# Nanobody variants against Ubiquitin-related modifier 1

The surface that this nanobody covers on Ubiquitin-related modifier 1 centres on a hydrophobic patch of leucine, valine and isoleucine side chains, carried on beta strands. Acidic residues in a loop and a helix border the patch, and the site extends along the target's C-terminal tail.

Target sequence: MTELNITLQFSGGMELLFDKQIEIKTSIPSEINGVKTTMKELIEFVKDKHLKERPELFVDGDTVRPGILVLINDADWELEGELEYEVAEGDKIVFISTLHGG

Starting nanobody (VHH) sequence: EVQLVESGGGLVQPGGSLRLSCAASGFTFSSSPLSWVRQAPGKGLEWIGTILPSGRTHYNPSLKSLVTISRDNSKNTLYLQMNSLRAEDTATYYCAAVVQWYDGGGYYYESYWGQGTTVTVSS

Numbering is sequential along each chain and follows no antibody scheme. In the starting design, binder Pro33, Val98 and Tyr109 share the patch formed by target Leu69, Leu71, Val94 and Ile96. Binder Leu52 and Arg56 meet the acidic border at target Asp76 and Glu78, while binder Ser35, Leu45 and Trp113 receive the tail from Thr98 to His100.

All structures and binding changes here come from a computational model's assessment of predicted interfaces, and none is measured. Each round starts from the running best, and its replacements carry forward only if the variant ranks higher.

## Round 1: p.Pro33Ile

With p.Pro33Ile in CDR1, the modelled interface is essentially unchanged. Proline rests against target Leu69, whereas isoleucine only grazes Leu69, Leu71 and Ile96. Elsewhere, binder Thr50 takes over from Val98 on target Leu69, and binder His58 gains a hydrogen bond to target Asp76, among other shifts. Gains and losses seem to cancel, and Pro33 stays.

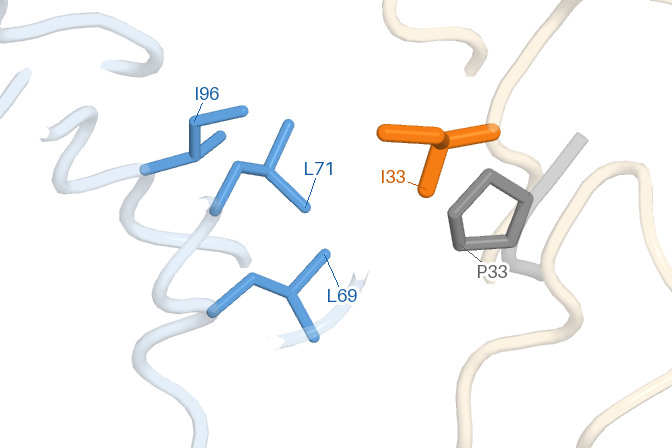
The p.Pro33Ile site, with the old side chain in gray, the new one in orange, and target Leu69, Leu71 and Ile96 in blue. The close-ups each come from a single predicted structure, whose polar contacts are dashed; only those that persist from model to model count as bonds in the text.

## Round 2: p.Ser35Gly + p.Leu52Gln

The modelled interface deteriorates sharply under p.Ser35Gly + p.Leu52Gln. In the running best, Ser35 of CDR1 touches target Thr98, and Leu52 of CDR2 lies against target Asp76. Glycine removes a side chain and glutamine makes a nonpolar one polar, but the variant cannot be placed reliably on the target. Either replacement could be responsible, and neither is kept.

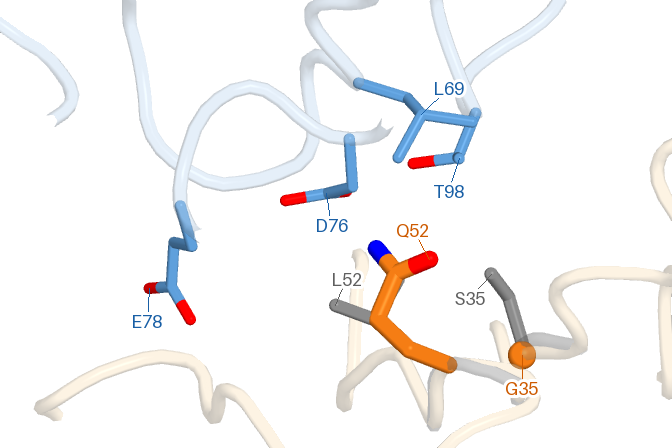
The p.Ser35Gly + p.Leu52Gln variant laid onto the earlier design's pose, beside target Leu69, Asp76, Glu78 and Thr98.

## Round 3: p.Leu52Ala

On its own, p.Leu52Ala makes the modelled interface deteriorate severely. Leucine's contact with target Asp76 gives way to a complex whose arrangement is uncertain. Alanine is also nonpolar, so the likely loss is the bulk that lets CDR2 reach the target. Leu52 remains.

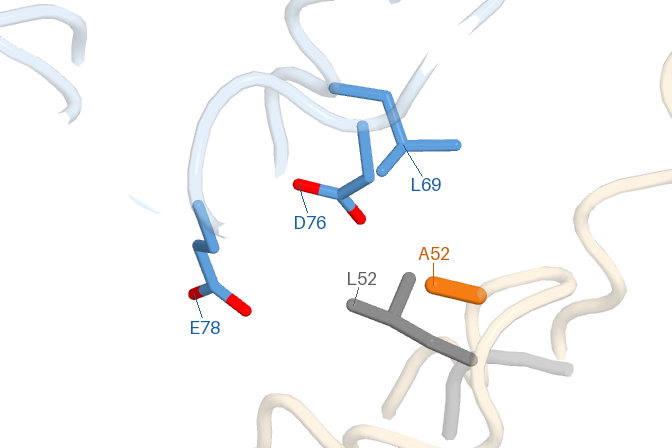
The p.Leu52Ala site with target Leu69, Asp76 and Glu78.

## Round 4: p.Ser111Ala

The replacement p.Ser111Ala in CDR3 improves the modelled interface. Serine lightly brushes target Gly12, Ile96 and Ser97. Alanine does the same and also skims Ser11, while binder Tyr107 eases off target Asp74. These small shifts explain little, though shedding a hydroxyl may make the position easier to bury beside Ile96. Ala111 enters the running best.

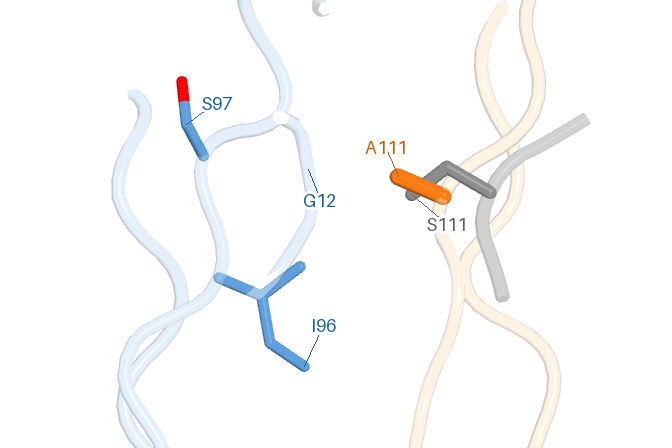
Target Gly12, Ile96 and Ser97 around p.Ser111Ala.

## Round 5: p.Tyr109Met

After p.Tyr109Met in CDR3, the modelled interface deteriorates greatly. Tyrosine lies across target Leu71, Val94 and Ile96, hydrogen-bonds to Asp74 and makes a backbone hydrogen bond to Ser11. With methionine, no dependable binding orientation emerges. A flexible hydrophobic chain probably cannot stand in for a broad ring with a polar tip, and Tyr109 is retained.

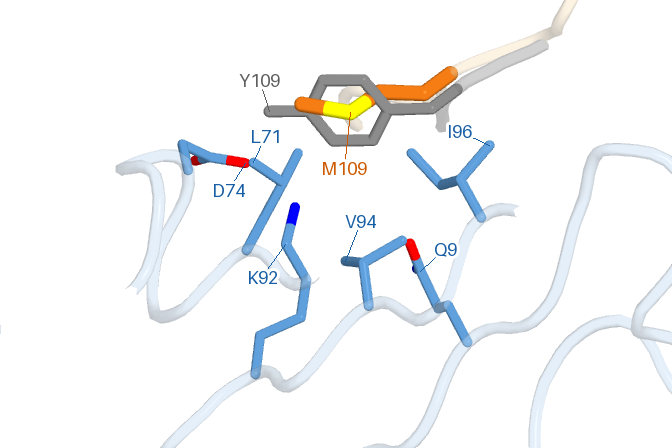
The p.Tyr109Met variant overlaid on the earlier pose, near target Leu71, Asp74, Val94 and Ile96.

## Round 6: p.Val98Thr

The modelled interface deteriorates with p.Val98Thr in CDR3. Valine contacts target Leu69 and Ile96, but threonine keeps only Ile96. The two are similar in shape, which suggests that a hydroxyl suits this hydrophobic patch less well than a methyl. A new backbone hydrogen bond between binder Tyr107 and target Gln9 does not make up the difference, so the running best keeps valine.

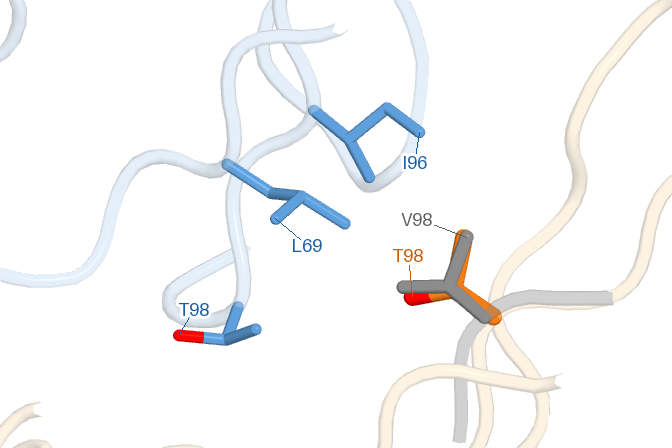
The p.Val98Thr site facing target Leu69, Ile96 and Thr98.

## Round 7: p.Ser35Asn + p.Val98Leu

Together, p.Ser35Asn + p.Val98Leu cause the modelled interface to deteriorate steeply. Binder Ser35 ordinarily meets target Thr98, and binder Val98 meets target Leu69 and Ile96, but the variant's placement is too uncertain to assign contacts. Both side chains grow, so crowding is possible, although their effects cannot be separated. The pair is dropped.

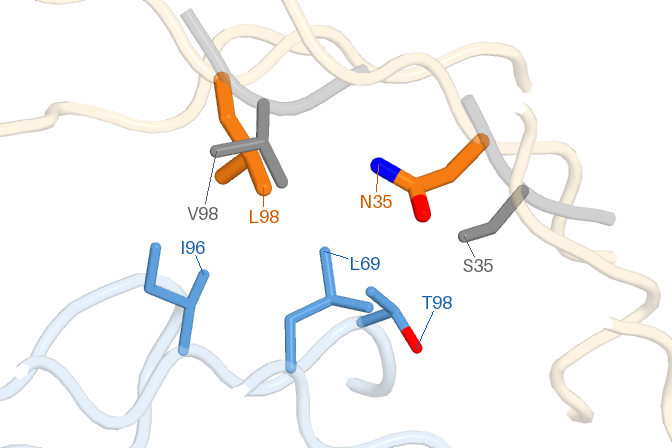
The p.Ser35Asn + p.Val98Leu sites with target Leu69, Ile96 and Thr98.

## Round 8: p.Tyr107Phe

The replacement p.Tyr107Phe in CDR3 leaves the modelled interface about level. Tyrosine makes only glancing contact with target Gln9 and Lys92, and phenylalanine forms a backbone hydrogen bond to Lys92. Such a bond needs no side-chain hydroxyl, and that group appears to contribute little here. Without a gain, Tyr107 stays.

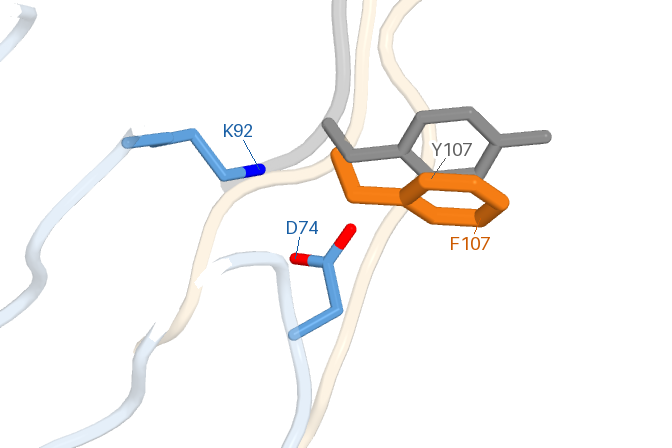
Target Asp74 and Lys92 beside p.Tyr107Phe.

## Round 9: p.Ala111Lys

With p.Ala111Lys, the modelled interface deteriorates by a wide margin. Alanine sits lightly against target Ser11, Gly12, Ile96 and Ser97, whereas the lysine variant has no trustworthy fit. A long, charged side chain may find neither room nor a compensating charge where the target's tail begins. Ala111 is kept.

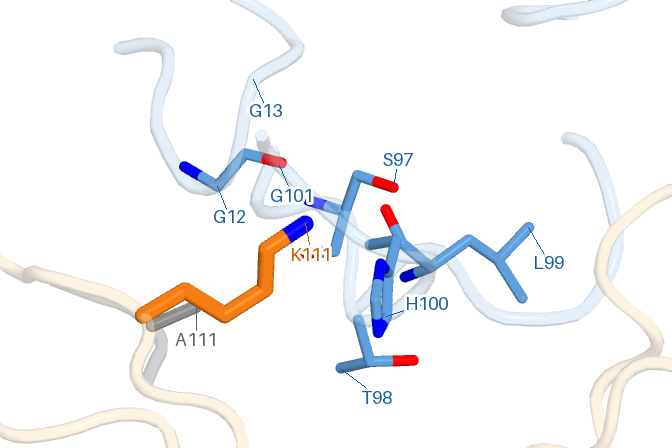
The p.Ala111Lys variant laid onto the earlier pose, with target Gly12, Gly13 and Ser97 through Gly101.

## Round 10: p.Ser35Asp

The modelled interface deteriorates heavily on p.Ser35Asp. Serine lies against target Thr98, and with aspartate the model cannot settle how the proteins meet. Enclosing a larger, charged group beneath the tail is plausibly costly, because a carboxylate gives up its water reluctantly. The running best is unaltered.

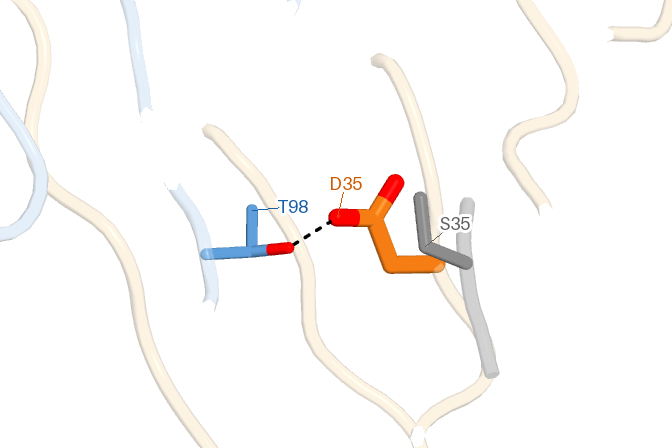
The p.Ser35Asp site next to target Thr98.

## Round 11: p.Tyr109His

Under p.Tyr109His, the modelled interface deteriorates drastically. Tyrosine links the target's hydrophobic strands to Asp74, while the histidine variant yields no reliable complex. Histidine's ring is smaller and more polar. Taken with the methionine result, this suggests that the position needs hydrophobic area and hydrogen-bonding reach together. Tyr109 stays.

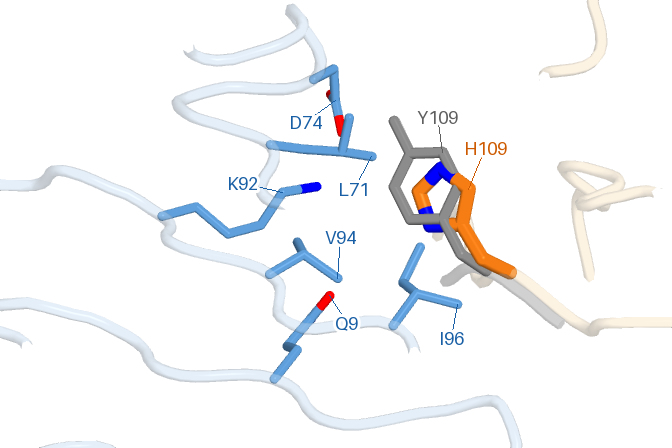
The p.Tyr109His site among target Leu71, Asp74, Val94 and Ile96.

## Round 12: p.Trp101Tyr

With p.Trp101Tyr in CDR3, the modelled interface improves greatly. Neither side chain holds a lasting contact with the target, so direct interactions do not explain the result. Further along the loop, binder Tyr107 gains backbone hydrogen bonds to target Gln9 and Lys92, and binder Tyr108 settles against Gln9. The smaller ring may let CDR3 adopt a shape that better matches these strands. Tyr101 carries forward alongside Ala111.

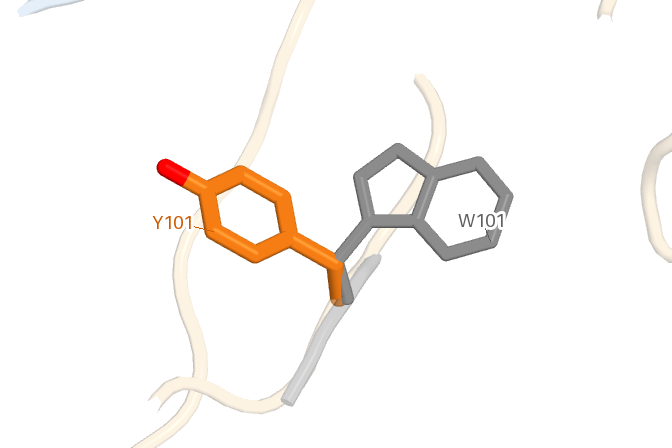
The p.Trp101Tyr site, with no target residue near enough to be drawn.

## Round 13: p.Gln100His + p.Ala111Asn

The CDR3 pair p.Gln100His + p.Ala111Asn makes the modelled interface deteriorate sharply. Beforehand, binder Gln100 just reaches target Asp74, and binder Ala111 skims target Ser11, Gly12, Ile96 and Ser97. Afterwards, the binding geometry is unresolved. Poor tolerance of a larger polar residue at 111 would agree with the lysine result, but histidine could also be responsible. Both replacements are set aside.

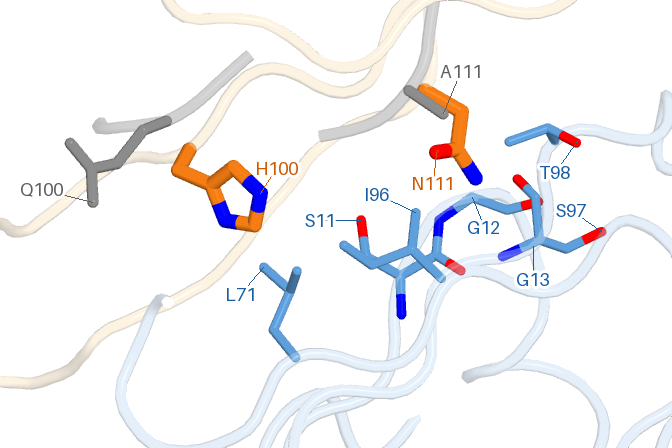
The p.Gln100His + p.Ala111Asn variant overlaid on the earlier pose, near target Ser11, Gly12, Leu71, Ile96 and Ser97.

## Round 14: p.Arg56Asn + p.Val98Phe

The modelled interface improves with p.Arg56Asn + p.Val98Phe. In CDR2, arginine's salt bridge to target Glu78 gives way to hydrogen bonds from asparagine to Asp76 and Glu78. Phenylalanine keeps valine's contact with target Ile96 but leaves Leu69, which binder Leu52 now covers. Binder His58 also gains a hydrogen bond to target Asp76.

Along the tail, binder Val37 moves from target Leu99 to Thr98, while binder Ser35 loosens on Thr98 and binder Leu45 loses Leu99. The interface appears to reseat, and neither replacement can be credited alone. Both join the running best.

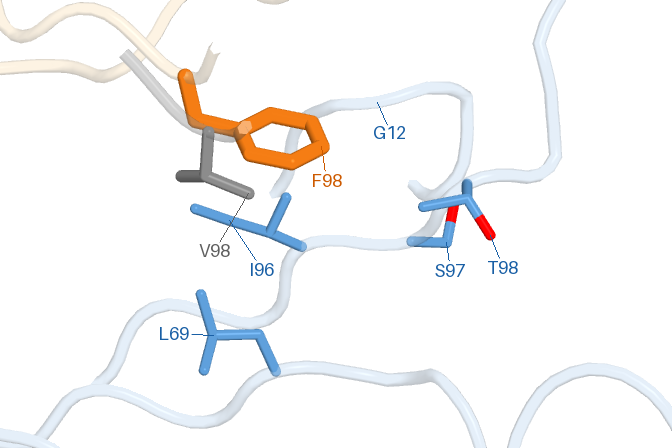
The p.Val98Phe site with target Gly12, Leu69, Ile96, Ser97 and Thr98.

## Round 15: p.Phe98Arg + p.Tyr101Gly

Following p.Phe98Arg + p.Tyr101Gly, the modelled interface deteriorates severely. In the running best, binder Phe98 presses on target Ile96 and binder Tyr101 faintly touches target Ile22. The variant has no convincing placement. Arginine brings charge to the hydrophobic patch and glycine may slacken CDR3, so either or both could account for the loss. Phe98 and Tyr101 remain.

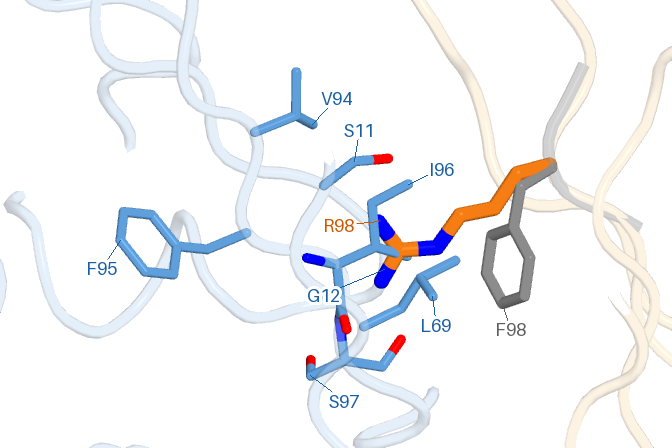
The p.Phe98Arg site laid onto the earlier pose, near target Gly12, Leu69, Val94 and Ile96.

## Round 16: p.Ser35Leu

The replacement p.Ser35Leu causes the modelled interface to deteriorate greatly. Serine by now only grazes target Thr98, and leucine makes no persistent target contact. Binder Val37 loses its hold on Thr98, although binder Phe98 gains contact with target Gly12. Since both leucine and aspartate fare badly, added size may be the shared problem beneath the tail. Ser35 is retained.

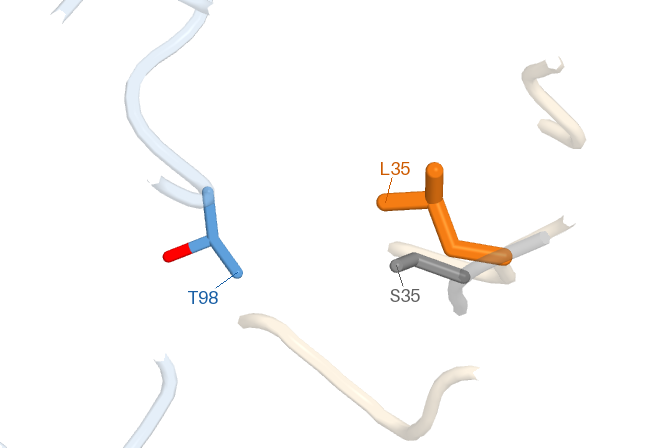
Target Thr98 beside p.Ser35Leu.

## The overall best design

The round 14 variant ranks highest, carrying p.Arg56Asn + p.Val98Phe + p.Trp101Tyr + p.Ser111Ala. Its modelled interface is greatly improved over the start and is predicted with confidence.

Final sequence: EVQLVESGGGLVQPGGSLRLSCAASGFTFSSSPLSWVRQAPGKGLEWIGTILPSGNTHYNPSLKSLVTISRDNSKNTLYLQMNSLRAEDTATYYCAAFVQYYDGGGYYYEAYWGQGTTVTVSS

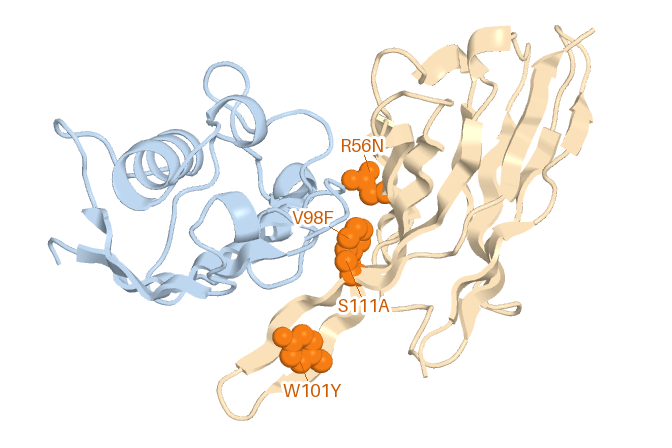
The whole final complex, with the target in pale blue, the binder in pale orange and the side chains that differ from the start as orange spheres.

## What this target wants from a binder

The predictions favor nonpolar cover over the target's strands. Binder Tyr109 spans target Leu71, Val94 and Ile96 while hydrogen-bonding to Asp74, and neither methionine nor histidine substitutes for it. Binder Pro33 and Leu52 cover target Leu69, and position 98 suits a hydrophobic residue against target Ile96: valine, or phenylalanine as tested with Asn56.

Around that patch, the predictions favor hydrogen-bonding partners. Binder Asn56, His58 and Gln100 serve the acidic border of target Asp74, Asp76 and Glu78 without the starting salt bridge. Binder Tyr107 makes backbone bonds to target Gln9 and Lys92, and binder Tyr108 bonds to target Glu23. Tyrosine is preferred over tryptophan at binder position 101, probably through loop shape. The framework adds nonpolar support, with Val37, Leu45 and Trp113 against the target's tail and Trp47 against target Pro66 and Gly67.

Near the tail, the modelled preference is for small binder residues, serine at 35 and alanine at 111. The predictions argue against adding bulk or charge at either position, trimming Leu52, or placing a polar group at 98.